Designing a minibinder against a bacterial ubiquitin-like domain-containing protein

Target sequence: MADKNVTLVLPSGGTRNAEVPDDVPVKELMPELATTLELPTAGPDGRPVSYRMDSKALGRELQEDETLESAGVPEDDRLMLTADITAG

Starting binder sequence: SEEEKEQFRLYINIFIKRYERLKESGTIPSEALERAYNFVKEYGENEIIDDEELMREAIELMRAFLLNIRILPQ

Computed backbone of the complex, before any changes:
């Protein structure tokens, strides 16, 4: 099966349970997640907003070329979504 | 565009692998999935890429299957 159950932790701090594909790279998955969750994809000045995805179980950020399967994200993991528009 | 062609190649690769895994596992494909698979297999990557309308249609068909995200009720 290509679907994985996860808990998405939104930038607001809220959570949502979801079934997401585990064989699609994060770079392709993330924009679709943002649209589905109605997260902003453009900032107030029109600049694009990108999101990072951190796995609680793995304790790290997932790379854009990884899939949930290739990274080893387990079923029912918590995936933290954070806007990546703020420089350090 | 070159970005659409690269996305198409990525989606074809994932799509074929996922379809073959479903079939190997004994899962019965939906009619929509069968149509998308036959379309990709019959016309091949090279024919679809050279026809912008076909490429965009194929991308949309594959996206509907590949990027199906379900937000579960609270």
């Amino acid at each position: 099966m290509a679907d994985k159950n996860v808990t998405l932790v939104l930038p607001s701090g809220g959570t949502r349970n979801a079934e997401v594909p585990d064989d699609v790279p994060v770079k392709e998955l993330m924009p679709e997640l943002a649209t589905t969750l109605e997260l902003p994809t453009a900032g107030p000045d029109g600049r694009p907003v990108s999101y990072r995805m951190d796995s609680k179980a793995l304790g790290r950020e997932l790379q854009e070329d990884e899939t949930l399967e290739s990274a080893g994200v387990p079923e029912d993991d918590r995936l933290m979504l954070t806007a990546d528009i703020t420089a350090g | 565009s070159e970005e659409e062609k690269e996305q198409f190649r990525l989606y074809i690769n994932i799509f074929i692998k996922r379809y073959e895994r479903l079939k190997e596992s004994g899962t019965i494909p939906s009619e929509a999935l069968e149509r998308a698979y036959n379309f990709v297999k019959e016309y091949g990557e090279n024919e679809i890429i050279d026809d912008e309308e076909l490429m965009r249609e194929a991308i949309e068909l594959m996206r509907a299957f590949l990027l199906n995200i379900r937000i579960l009720p609270q």

All structures and binding outcomes described here are computed predictions, not measurements.

Q: What happens when the starting binder takes the swap L to T at position 10, in its first helix?

A: The swap is predicted to be neutral. Binder L10 rests against target P25 and E28, while the smaller threonine reaches only P25. The contact between this position and E28 therefore seems dispensable. The starting design remains the current lead.

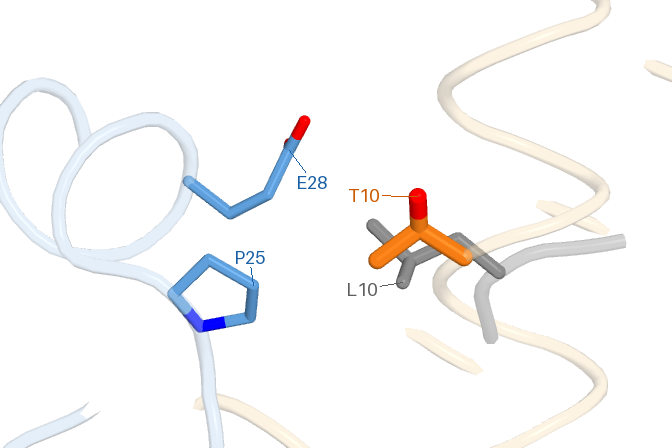
L to T at position 10, with the old side chain in gray, the new one in orange, and target P25 and E28 in blue. Dashes in these pictures mark polar contacts in a single prediction; the text goes by what most predictions agree on, which may be fewer bonds.

Q: How does a design fare with R to V at position 18 in the first helix, plus I to Q at position 71 and L to Y at position 72 in the C-terminal tail?

A: It is far inferior by the score. In the current lead, R18 touches target A2 and forms a salt bridge with target D23. Binder I71 lies against target R16, T36 and L37, while binder L72 covers target N17, A18 and E19 and makes a backbone hydrogen bond with N17. The variant cannot be placed reliably on the target. Losing a charge pair, making a hydrophobic contact polar and adding a bulky ring could each contribute. The swaps are dropped.

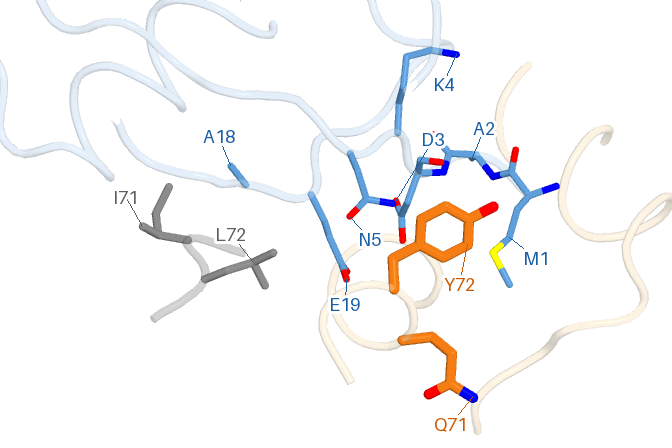
I to Q at position 71 and L to Y at position 72, overlaid on the earlier pose, with target residues including N5, A18 and E19.

Q: What about I to L at position 14 in the first helix, with I to V at position 69 and R to L at position 70 in the tail?

A: Together they are predicted to be severely damaging, and none is kept. Binder I14 normally touches target D23, and binder I69 nestles against L29, E32 and L33 on the target's helix. Binder R70 holds target E19 through both a backbone hydrogen bond and a salt bridge. No dependable binding mode emerges for the variant. Leucine cannot form that bridge and valine may underfill the helix site, but their effects cannot be separated.

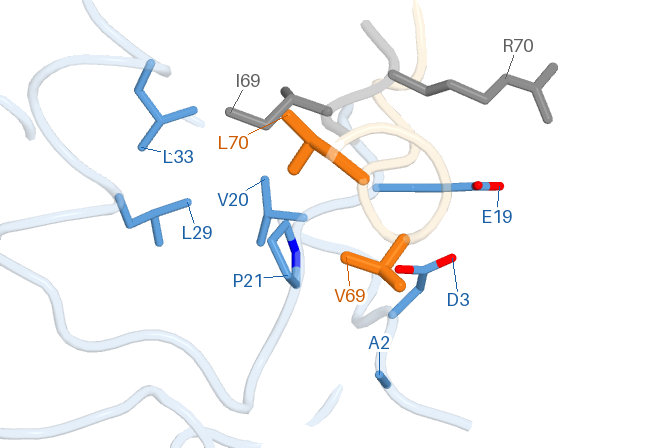
R to L at position 70 and I to V at position 69, overlaid on the earlier pose near target E19, V20, L29 and L33.

Q: What follows from Q to K at position 7 and L to I at position 10, both in the first helix?

A: The pair is expected to reduce affinity sharply and is set aside. Binder Q7 had hydrogen-bonded to target E28, which binder L10 also touched. Lysine might seem a natural partner for glutamate, and isoleucine is close to leucine, yet the variant's placement is uncertain. The contacts do not explain so large a loss.

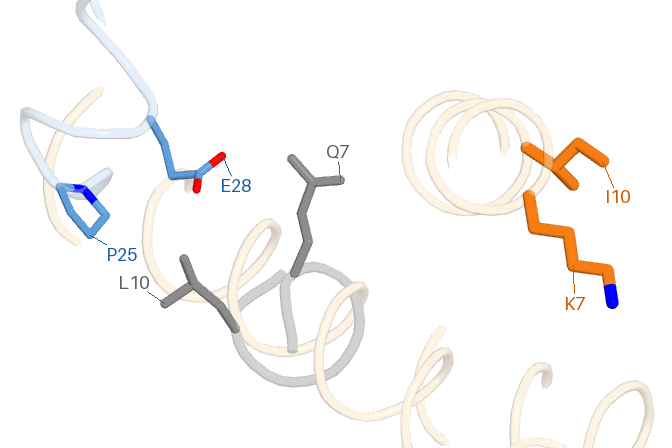
Q to K at position 7 and L to I at position 10, superimposed on the earlier pose beside target P25 and E28.

Q: How do T to E at position 27 and P to L at position 29 perform, in the loop after the first helix?

A: They are predicted to be beneficial, and this design becomes the current lead. Neither original residue had a lasting contact with the target. Binder E27 now hydrogen-bonds to the backbone of target M1, plausibly because glutamate reaches farther than threonine. Binder L29 makes no steady contact, but removing a proline could reshape the loop, so either swap may matter.

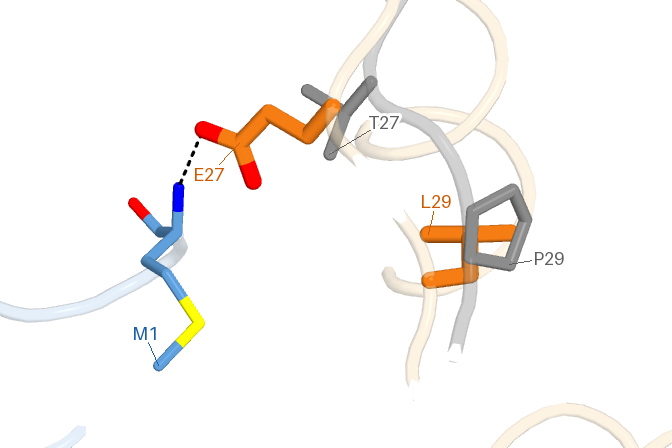
T to E at position 27 and P to L at position 29, with target M1.

Q: What is the effect of Y to N at position 11 in the first helix, together with E to N at position 27?

A: The combination is predicted to be highly deleterious and is not retained. Binder Y11 had both leaned on target E28 and hydrogen-bonded to it, while binder E27 held the backbone of target M1. The new contacts cannot be read with confidence. Asparagine can form hydrogen bonds, but it may be too short to replace either residue.

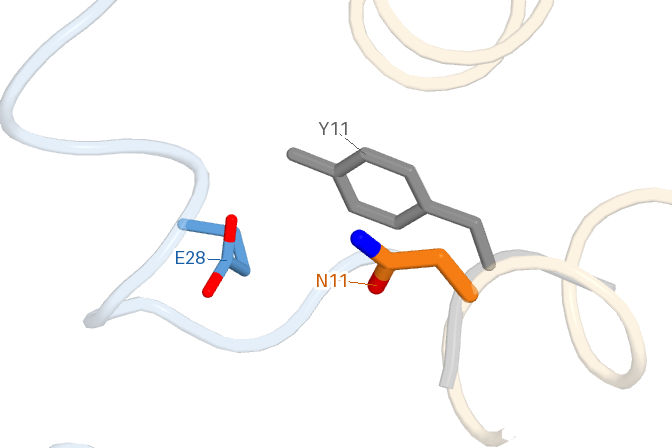
Y to N at position 11, laid over the earlier pose next to target E28.

Q: Suppose the first helix takes Q to R at position 7 and I to V at position 14, and the fourth takes R to G at position 63?

A: By the score this design is far inferior, so the current lead stands. The original residues contact target E28, D23 and E32, respectively, and the variant has no trustworthy bound arrangement. Glycine cannot keep the salt bridge from binder R63 to target E32 and tends to loosen helices, which makes it a plausible but unproven cause.

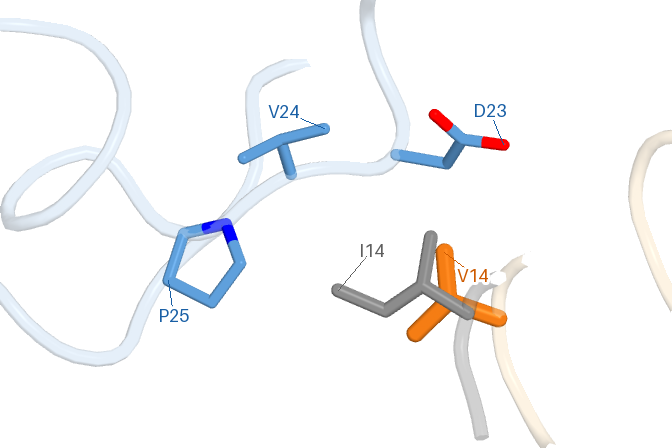
I to V at position 14, with target D23, V24 and P25.

Q: And if I to V at position 14 is paired with L to D at position 22, farther along the same helix?

A: That pairing is predicted to be harmful and is discarded. Binder V14 still touches target D23, but binder D22 gives up the contact that leucine made with target M1. Elsewhere, binder L10 loses target P25, and binder R63 gains a salt bridge with target E28. A short, charged side chain may be a poorer neighbor for methionine, though this design does not isolate that effect.

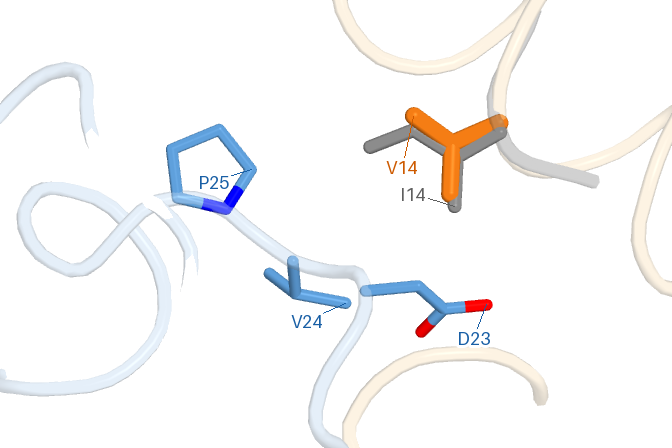
I to V at position 14, beside target D23, V24 and P25.

Q: What comes of R to M at position 63 with R to L at position 70?

A: Affinity is expected to be greatly reduced, and both arginines stay. They form salt bridges with target E32 and E19, respectively, which uncharged methionine and leucine cannot reproduce. The variant finds no convincing position on the target, suggesting that at least one of these charge pairs matters.

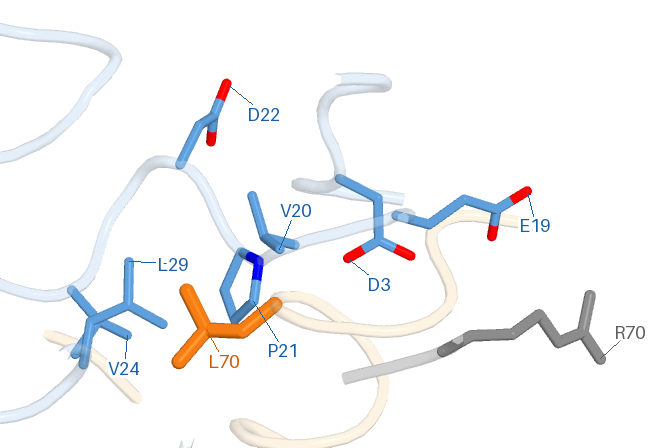
R to L at position 70, overlaid on the earlier pose, with target residues including E19, V20 and P21.

Q: How does the binder respond to L to F at position 67 and Q to R at position 74, both in the tail?

A: These swaps are predicted to be damaging and are left behind. Binder L67 touches target V24 and E32. Phenylalanine also reaches target E28 and L29, and binder I69 gains target T36, so broader contact need not mean a better design. Binder Q74 only grazed target T15 and R16, whereas R74 brings a positive charge close to R16. Repulsion there, or an awkward fit of the ring, may be responsible.

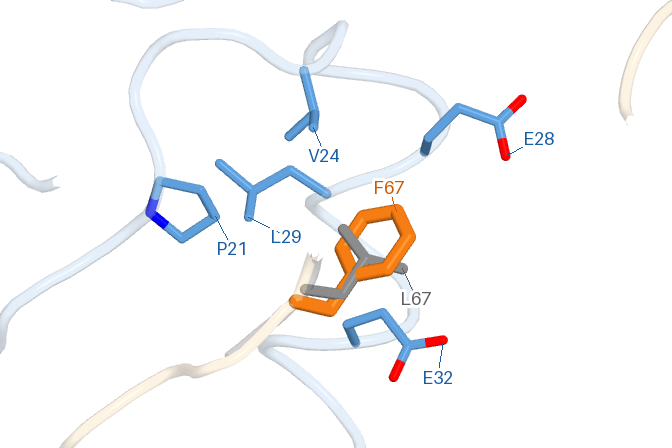
L to F at position 67, among target V24, E28, L29 and E32.

Q: What if the tail carries L to V at position 67, N to Y at position 68 and Q to R at position 74?

A: The design is inferior by the score, leaving the current lead in place. Binder V67 keeps target V24 and E32 and adds target L29, while binder Y68, like the asparagine before it, only brushes target E19 and P21. Here binder R74 hydrogen-bonds to the backbone of target T15, and binder I69 gains target V20. These contacts offer no clear reason for the decline.

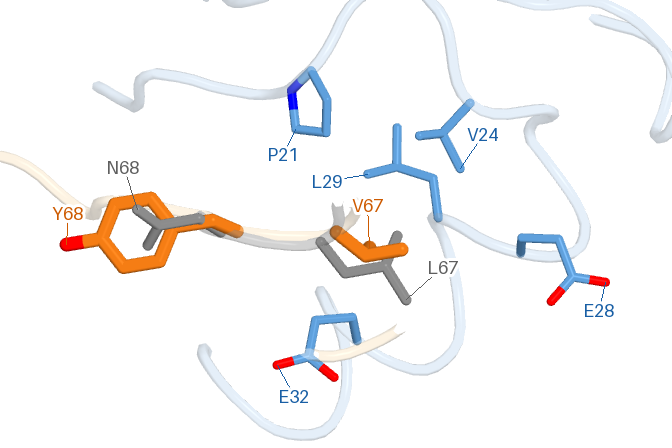
L to V at position 67 and N to Y at position 68, with target P21, V24, L29 and E32.

Q: What does I to Q at position 14 do by itself?

A: It is predicted to be very harmful, so isoleucine stays. Binder I14 sits against target D23, and with glutamine the complex is no longer modelled with confidence. Although D23 is charged, the result suggests that this spot calls for a compact hydrophobic surface more than a flexible polar partner.

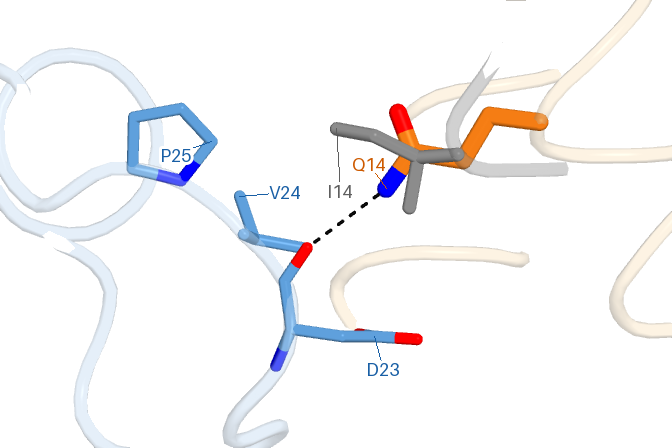
I to Q at position 14, near target D23, V24 and P25.

Q: How about K to R at position 17 in the first helix, E to D at position 27, and A to L at position 58 in the fourth helix?

A: The set is predicted to be tolerated, with no clear gain, and is not adopted. Binder positions 17 and 58 have no steady target contact before or after. The shorter D27 loses the hydrogen bond to the backbone of target M1, which suggests that this bond is not essential, unless the other swaps compensate.

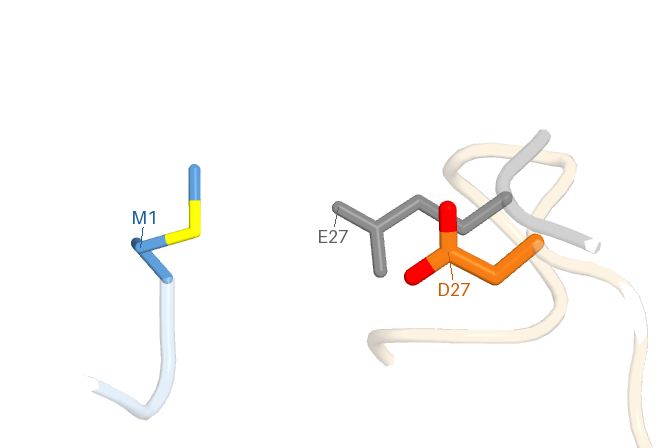
E to D at position 27, with target M1.

Q: What happens with L to D at position 22 alone?

A: The swap is expected to reduce affinity, and the current lead is unchanged. Leucine sits against target M1, whereas aspartate only skims it, so lost hydrophobic contact is a likely cause. This swap could also account for the earlier decline when it was paired with valine at position 14.

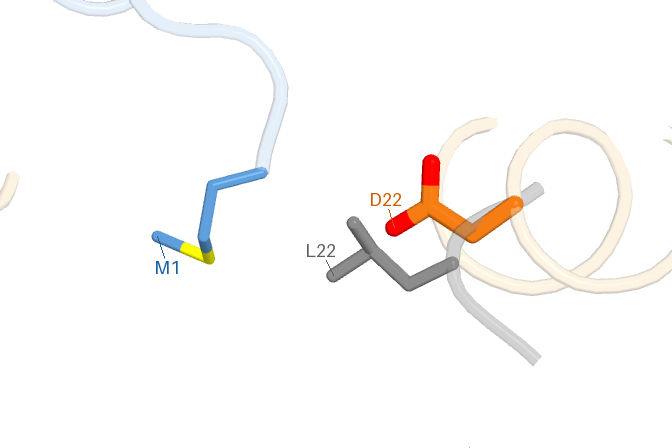
L to D at position 22, next to target M1.

Q: What results from combining I to Y at position 12 in the first helix, L to D at position 22, and N to E at position 46 in the third helix?

A: This design is superior by the score and becomes the current lead, with all three swaps. Binder positions 12 and 46 make no steady target contact in either form, and binder D22 again only skims target M1. Binder R21 even loses a salt bridge with target D23, and binder R70 its close packing against target E19. The contacts do not explain the gain. Since aspartate alone was unfavorable, one or both companion swaps presumably offset it, perhaps through the binder's own fold.

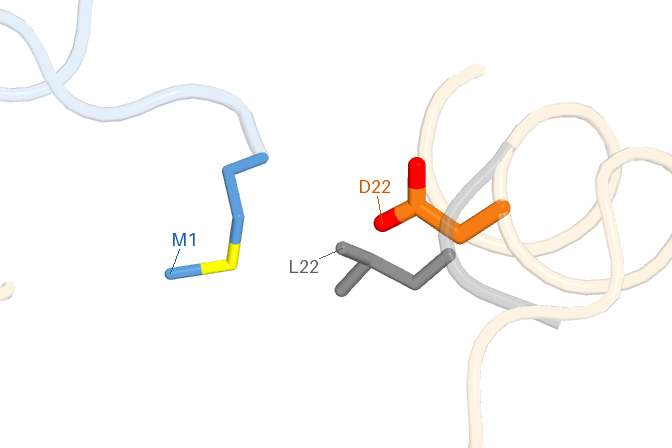
L to D at position 22, shown with target M1.

Q: How does Q to R at position 7 fare on its own?

A: It is predicted to be harmless but no real improvement, so glutamine stays. The hydrogen bond to target E28 becomes a salt bridge, and binder R70 settles back against target E19. Either polar partner seems to suit E28. The earlier large loss involving this swap thus more likely came from position 14 or 63, although the background differed.

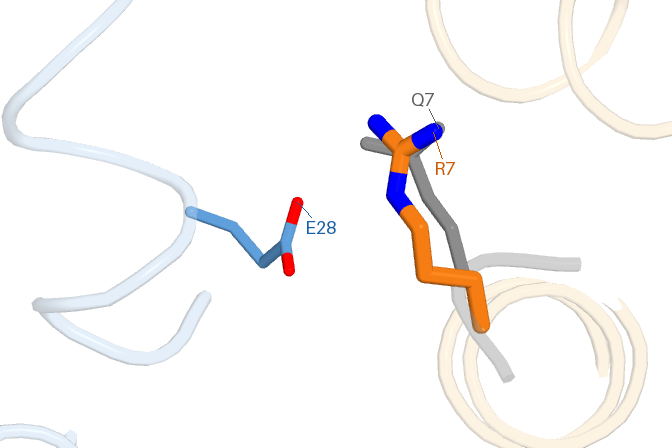
Q to R at position 7, beside target E28.

Q: What is the effect of F to L at position 8, in the first helix?

A: The swap is predicted to be advantageous and is carried forward. Neither side chain contacts the target steadily, so the interface gives no direct explanation. Leucine is smaller and favors helices, and it may help position the neighboring binder residues Q7, L10 and Y11.

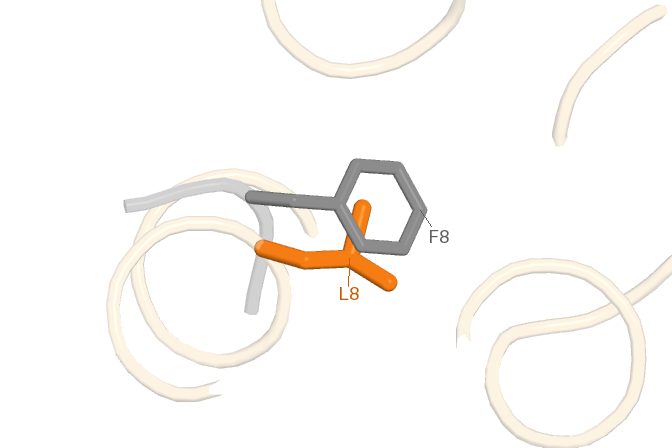
F to L at position 8, with no target residue close enough to be drawn.

This last design is the best overall and is far superior to the start by the score. It carries F to L at position 8, I to Y at position 12, L to D at position 22, T to E at position 27, P to L at position 29 and N to E at position 46.

Final binder sequence: SEEEKEQLRLYYNIFIKRYERDKESGEILSEALERAYNFVKEYGEEEIIDDEELMREAIELMRAFLLNIRILPQ

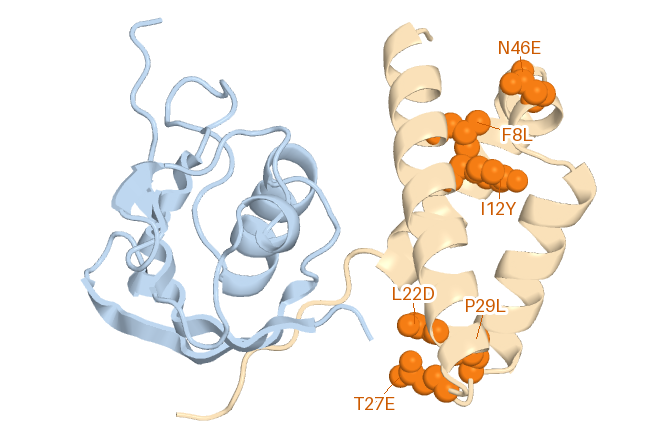
The whole final complex, with the target in pale blue, the binder in pale orange, and side chains that differ from the start as orange spheres.

The predictions favor a binder whose tail runs along the target's strand, with R70 and L72 making backbone hydrogen bonds to target E19 and N17. They favor aliphatic L67, I69 and I71 against the target's helix and nearby residues, and positive R63 and R70 opposite target E32 and E19. These positions were changed only in groups, so their individual weights are uncertain.

On the binder's first helix, the predictions favor hydrophobic I14 and positive R18 at target D23, and Y11 with glutamine or arginine at position 7 facing target E28. Position 10 accepts leucine or threonine. In the final model, binder D22 and E27 both hydrogen-bond to the backbone of target M1, though D22 is favored only alongside its companion swaps. Positions without steady target contact, such as 8, can also improve predicted binding.

The predictions disfavor glutamine at position 14, as well as combinations that remove the salt-bridging arginines, shorten Y11, or replace L67 while placing arginine at position 74.